The binder covers an exposed strand edge and the neighboring helical face of an archaeal KEOPS complex subunit. The strand offers backbone hydrogen bonds and acidic side chains, while the helical face mixes nonpolar and charged residues.

Target sequence: MGSTEVEIIWNGPKSRAELLLSAIAPDDPESFSYEIVDLDETSRLIIKVISKNLNTIRSTIDDILVCLAAANTSLDVVEEK

Starting binder sequence: SPEDYLIEYLEYEEVDENGNPLPGRRLLLRARFPDGVTIRRVPPPDESPEEASREFIAFVRAYIRLSATLRAELQ

All structures and binding effects described here are computed, not measured. Target residues are always marked as such, and all others belong to the binder.

## Trial 1

The starting design has no reliable docked position, so its contacts are unknown. What does R41M/P43A do in strand 3 and the following loop?

Result: The pair is predicted to improve binding and is carried forward. M41 rests on target T4 and V6, while A43 only grazes target S3. Methionine may suit this largely nonpolar patch better than arginine, though neither mutation is tested alone.

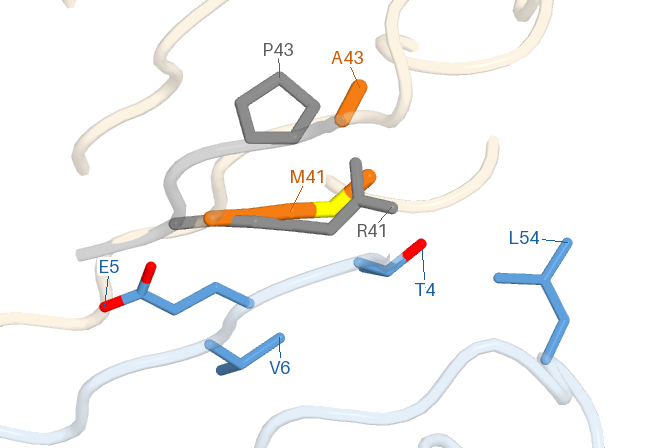
R41M/P43A near target T4, E5, V6 and L54, with old side chains gray, new ones orange and target residues blue. Throughout, dashed lines are the polar contacts of just the one model drawn; the description keeps to bonds found in a majority of the models.

## Trial 2

I39 lies against target L65, and L74 in helix 3 against target T73 and S74. How does I39G/L74F fare?

Result: The calculation strongly disfavors it and finds no dependable pose. Glycine removes packing and can loosen a strand, while phenylalanine may crowd its site.

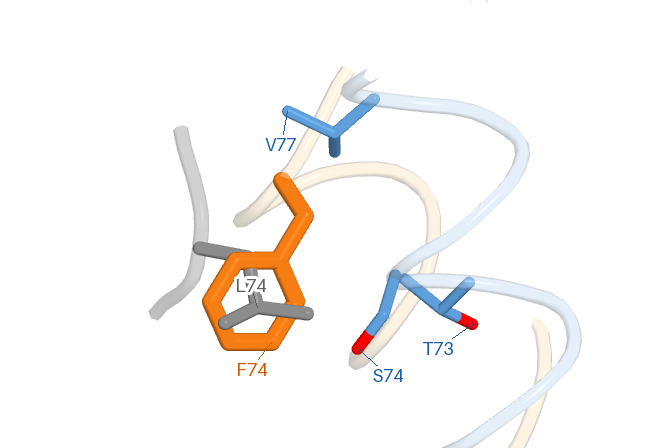
L74F overlaid on the earlier design's pose, beside target T73, S74 and V77.

## Trial 3

In strand 3, V37 contacts target L68, while R40 makes a backbone hydrogen bond and a salt bridge with target E7. What follows from V37P/R40E?

Result: Binding is predicted to weaken greatly, and the placement becomes uncertain. Proline may distort the strand, and glutamate would probably repel target E7.

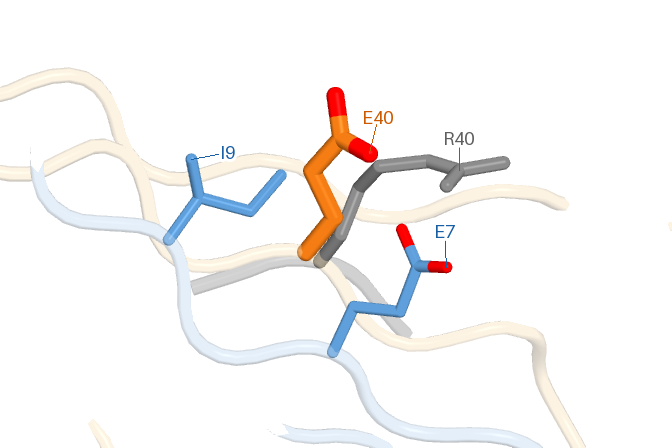
R40E overlaid on the earlier design's pose, beside target E7 and I9.

## Trial 4

V42 in strand 3 pairs with target E5 through the backbone. What does V42R change?

Result: It is favored by the calculation and kept. R42 retains the pairing and adds salt bridges to target E5 and E7, which plausibly help in this particular design. Packing also shifts elsewhere, with F59 reaching target V6.

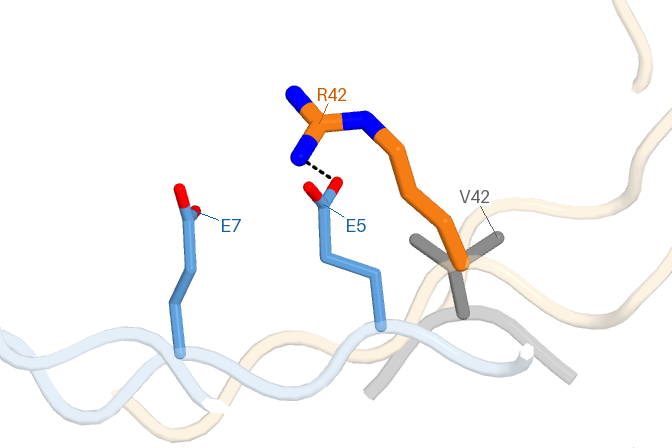
V42R beside target E5 and E7.

## Trial 5

Loop residue E13 has no lasting target contact, and the backbone of T38 bonds to target I9. Does E13P/T38A matter?

Result: It is predicted to impair binding. A38 keeps the bond and P13 stays off the target. P44 loses target S3, but the contacts offer no clear explanation.

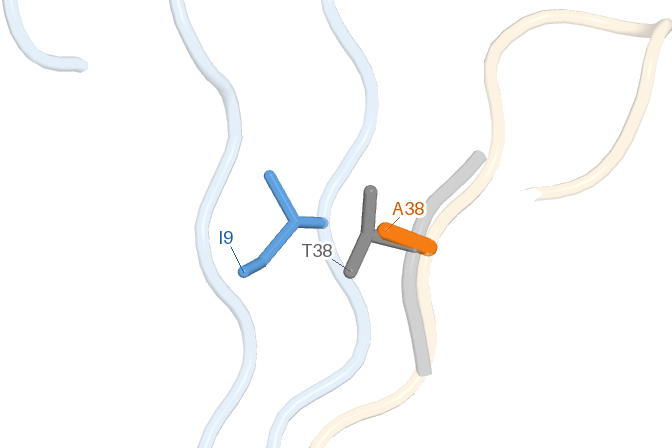
T38A beside target I9.

## Trial 6

In the loops, D35 brushes target W10, and P44 sits against target G2, S3 and T4. What happens with D35A/P44I?

Result: The pair is strongly disfavored and cannot be docked reliably. Losing proline's rigidity may unsettle its loop, although D35A could also contribute.

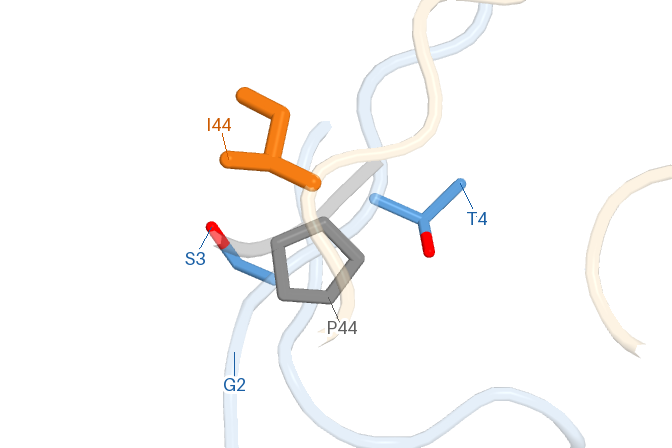
P44I beside target G2, S3 and T4.

## Trial 7

T38 pairs with target I9, and R42 forms salt bridges with target E5 and E7. How does T38R/R42V compare?

Result: Predicted binding weakens sharply. Both backbone bonds survive, but V42 lacks the salt bridges, and R38, while touching target I9, approaches the positive target R44. Repulsion may compound the lost attraction, and helix 2 also sheds contacts.

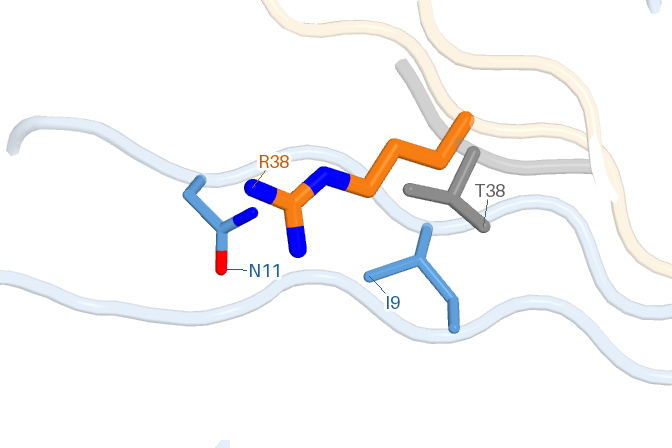
T38R beside target I9 and N11.

## Trial 8

I39 lightly touches target V6, E7 and L65, R42 bridges to target E5 and E7, and L70 meets target A69. What does I39Y/R42Y/L70H do?

Result: It is heavily disfavored, leaving no trustworthy pose. Bulky rings on the strand or a more polar residue in helix 3 could be responsible.

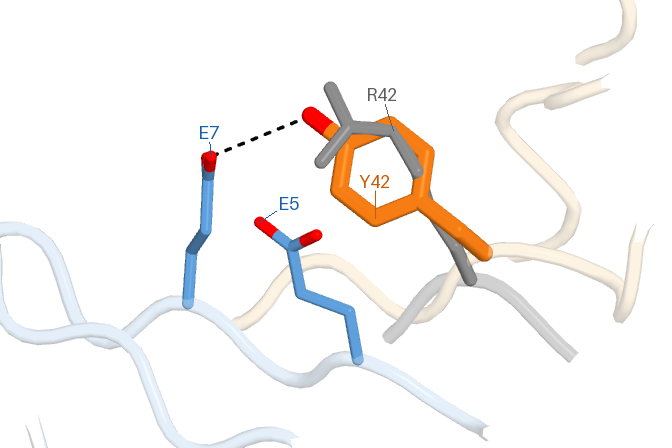
R42Y beside target E5 and E7.

## Trial 9

Loop residue E47 has no steady partner on the target, and A62 in helix 2 just reaches target D62. What comes of E47M/A62R?

Result: The pair is predicted to strengthen binding, giving the best design so far. M47 covers target L54 and R62 forms a salt bridge with target D62, while E55 gains one with target R58. Both mutations match their partners chemically, so either may help.

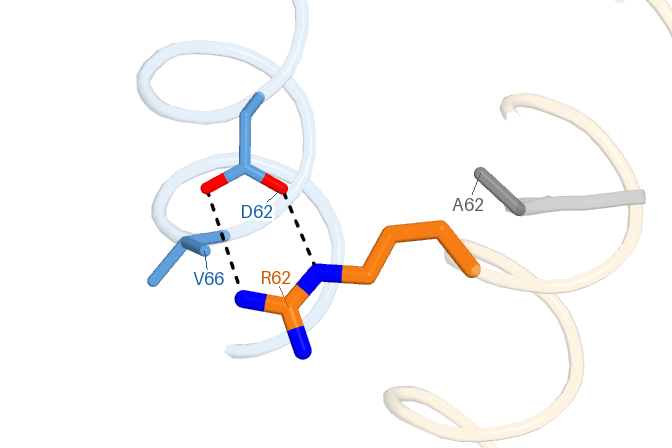
A62R beside target D62 and V66.

## Trial 10

R62 pairs with target D62, and L66, a helical turn away, contacts target L65, V66 and A69. How does R62M/L66I fare?

Result: The calculation disfavors it. M62 lies against target I61, D62 and L65 without a salt bridge, and I66 misses target A69. The new packing apparently fails to repay these losses.

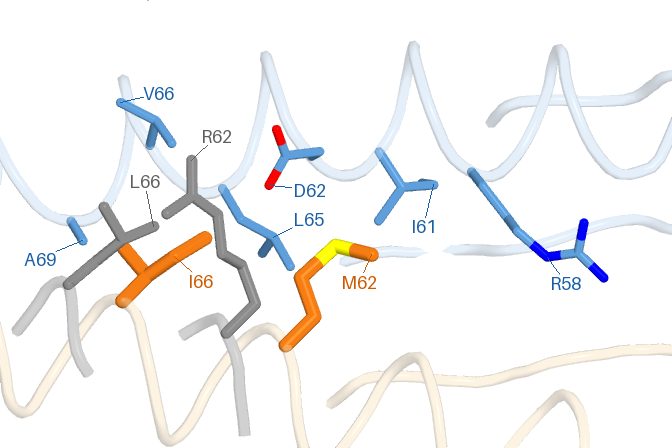
R62M/L66I near target R58, I61, D62, L65, V66 and A69.

## Trial 11

R42 now bridges to target E5, and L74 contacts target T73, S74 and V77. What is the effect of R42L/L74S?

Result: Predicted binding is about unchanged, and the pair is not kept. L42 holds only the backbone bond and S74 merely skims target T73 and V77, suggesting that neither old side chain is essential here.

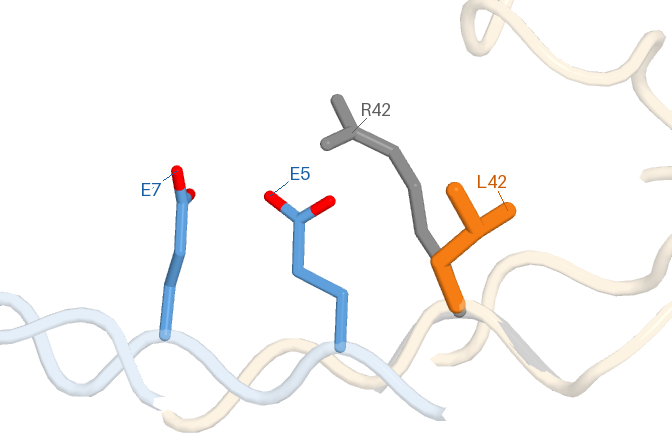
R42L beside target E5 and E7.

## Trial 12

L66 sits among target L65, V66 and A69. What does L66R do?

Result: It is predicted to impair binding. R66 keeps target V66 and A69 but loses target L65, and nearby Y63 and L70 also lose contacts. A charge probably suits this nonpolar patch poorly.

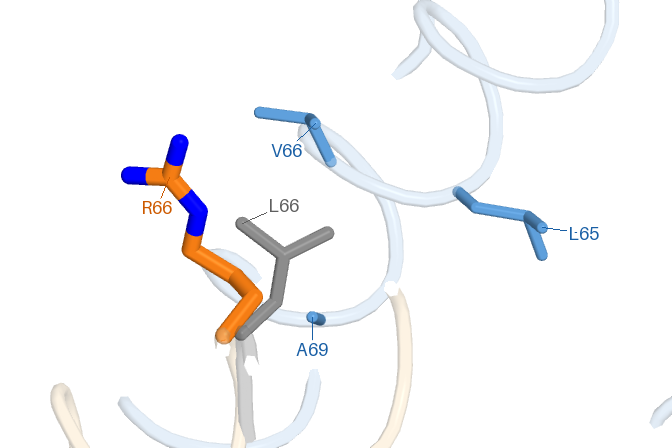
L66R beside target L65, V66 and A69.

## Trial 13

R42 meets target E5 through both backbone and side chain. What happens with R42V alone?

Result: The calculation shows little preference, so R42 stays. V42 preserves the backbone bond without the salt bridge. Arginine's earlier advantage may have faded because the contacts gained in trial 9 now support the interface.

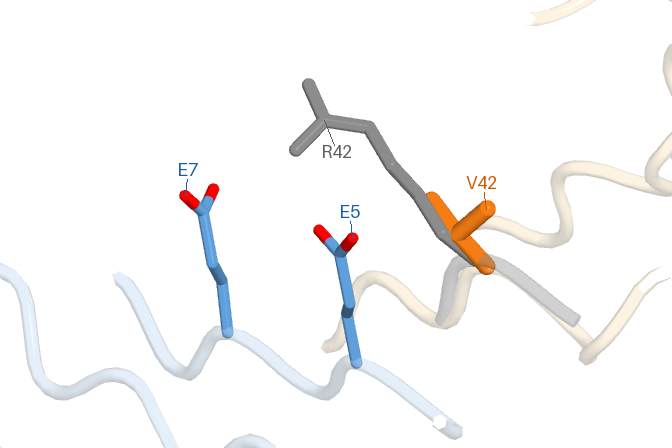
R42V beside target E5 and E7.

## Trial 14

L70 contacts target A69, A70 and T73, while L74 contacts target T73, S74 and V77. How does L70F/L74H compare?

Result: Predicted binding holds roughly level, and the leucines remain. F70 keeps the same partners and H74 retains target T73 and V77, so this stretch of helix 3 seems fairly tolerant.

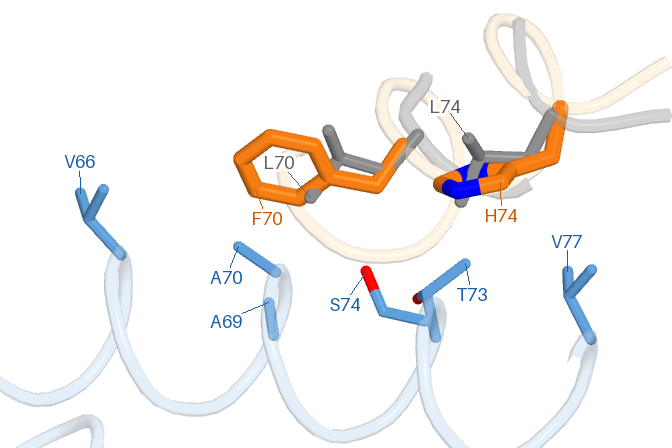
L70F/L74H near target V66, A69, A70, T73, S74 and V77.

## Trial 15

R42 bonds to target E5, and L66 rests on target L65, V66 and A69. What follows from R42P/L66Q?

Result: Binding is predicted to weaken. P42, which has no amide hydrogen, loses the backbone bond, and polar Q66 keeps only target V66. Either loss could account for the decline.

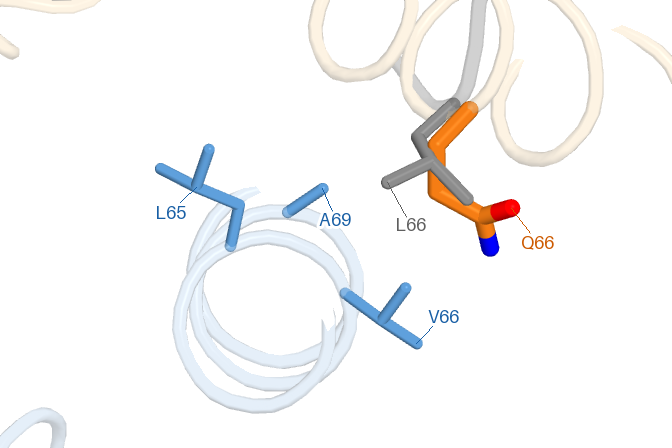
L66Q beside target L65, V66 and A69.

## Trial 16

P44 lies along target G2, S3 and T4. Does P44V make a difference?

Result: It is disfavored by the calculation. V44 touches the same residues, but R26 loses its hydrogen bond to the backbone of target S3. Proline may therefore serve mainly to shape the loop.

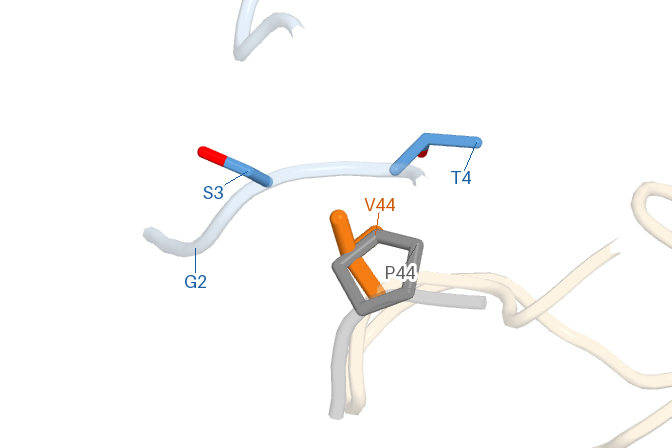
P44V beside target G2, S3 and T4.

## Trial 17

G36 in strand 3 grazes target I9, W10 and N11, and F59 in helix 2 contacts target I57, R58 and I61. What does G36F/F59M change?

Result: The pair is about neutral in the calculation and is set aside. F36 adds a backbone bond with target N11, while M59 settles on target V6 and I61. The effects may be small or may cancel.

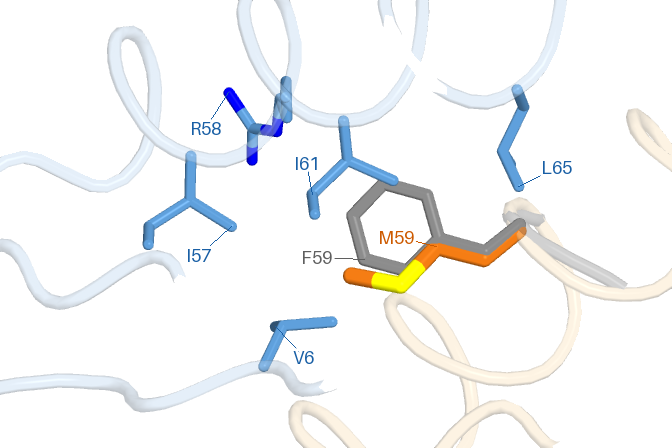
F59M near target V6, I57, R58, I61 and L65.

## Trial 18

R71 in helix 3 forms salt bridges with target D76 and E80. How does R71F fare?

Result: The mutation is predicted to impair binding. F71 leans on target T73, which is probably a poor exchange for the charge pairs.

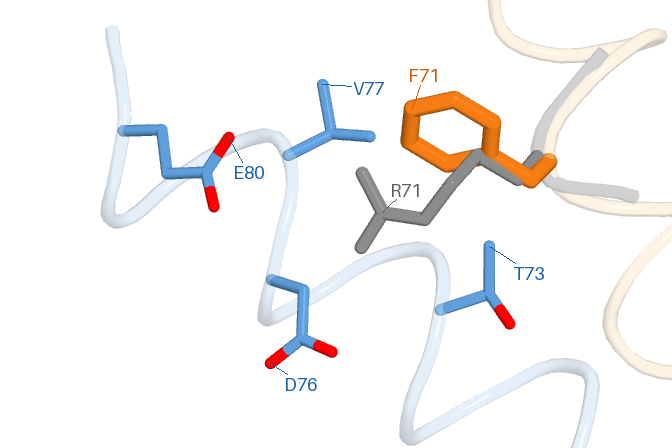
R71F near target T73, D76, V77 and E80.

## Trial 19

D16 in a loop and A68 in helix 3 lack steady target contacts, while R42 bonds to target E5. What comes of D16W/R42V/A68P?

Result: The calculation favors it, and all three mutations are kept. W16 stays off the target, V42 retains the backbone bond, and P68 brushes target T73. R42V alone is about neutral, which points toward the other mutations or the combination, but the contacts do not explain the gain.

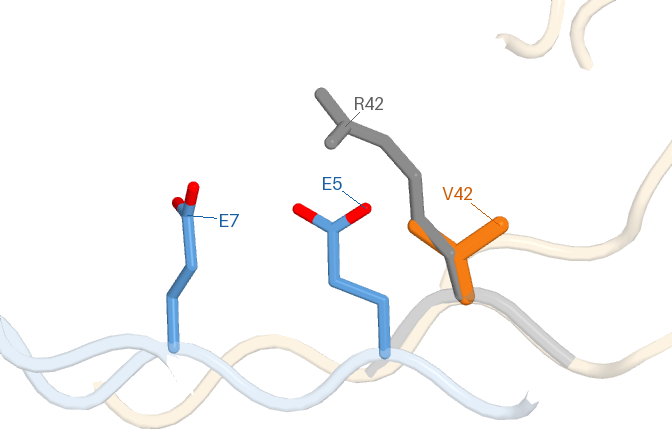
R42V beside target E5 and E7.

## What the target wants

The best design overall comes from trial 19. It carries D16W/R41M/P43A/E47M/A62R/A68P, with position 42 back to valine, and is predicted to bind far better than the start.

Final binder sequence: SPEDYLIEYLEYEEVWENGNPLPGRRLLLRARFPDGVTIRMVAPPDMSPEEASREFIAFVRRYIRLSPTLRAELQ

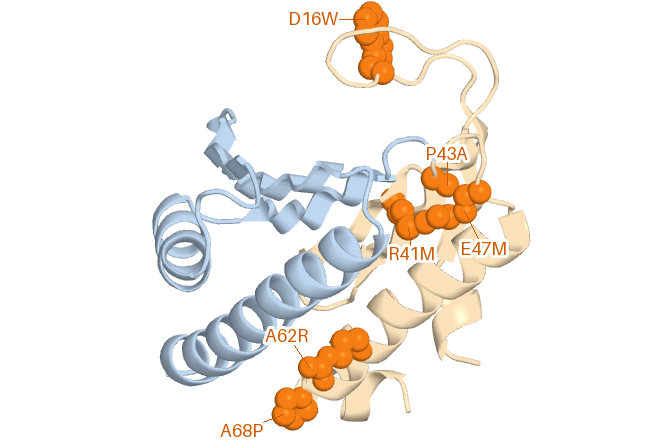
The final complex, with the target pale blue, the binder pale orange and side chains that differ from the start as orange spheres.

The predictions favor a strand whose backbone at positions 38, 40 and 42 pairs with target I9, E7 and E5. Nonpolar V37, I39 and M41 alternate with these positions, meeting target L68, L65 and V6. Beyond the strand, a rigid P44 follows the start of the target chain, and M47 covers target L54.

On the helical face, the favored designs place nonpolar or aromatic side chains at 59, 63 and 66. Around them, R40 pairs with target E7, E55 with target R58, and R62 with target D62. Arginine is also preferred over phenylalanine at 71. Once the other contacts are in place, position 42 accepts valine, leucine or arginine, and 74 tolerates some polar residues.

The predictions argue against a positive charge at 66 and against replacing P44. Less certainly, because the evidence comes from combined mutations, they discourage proline in the pairing strand, glycine or tyrosine at 39, and like charges facing each other across the interface.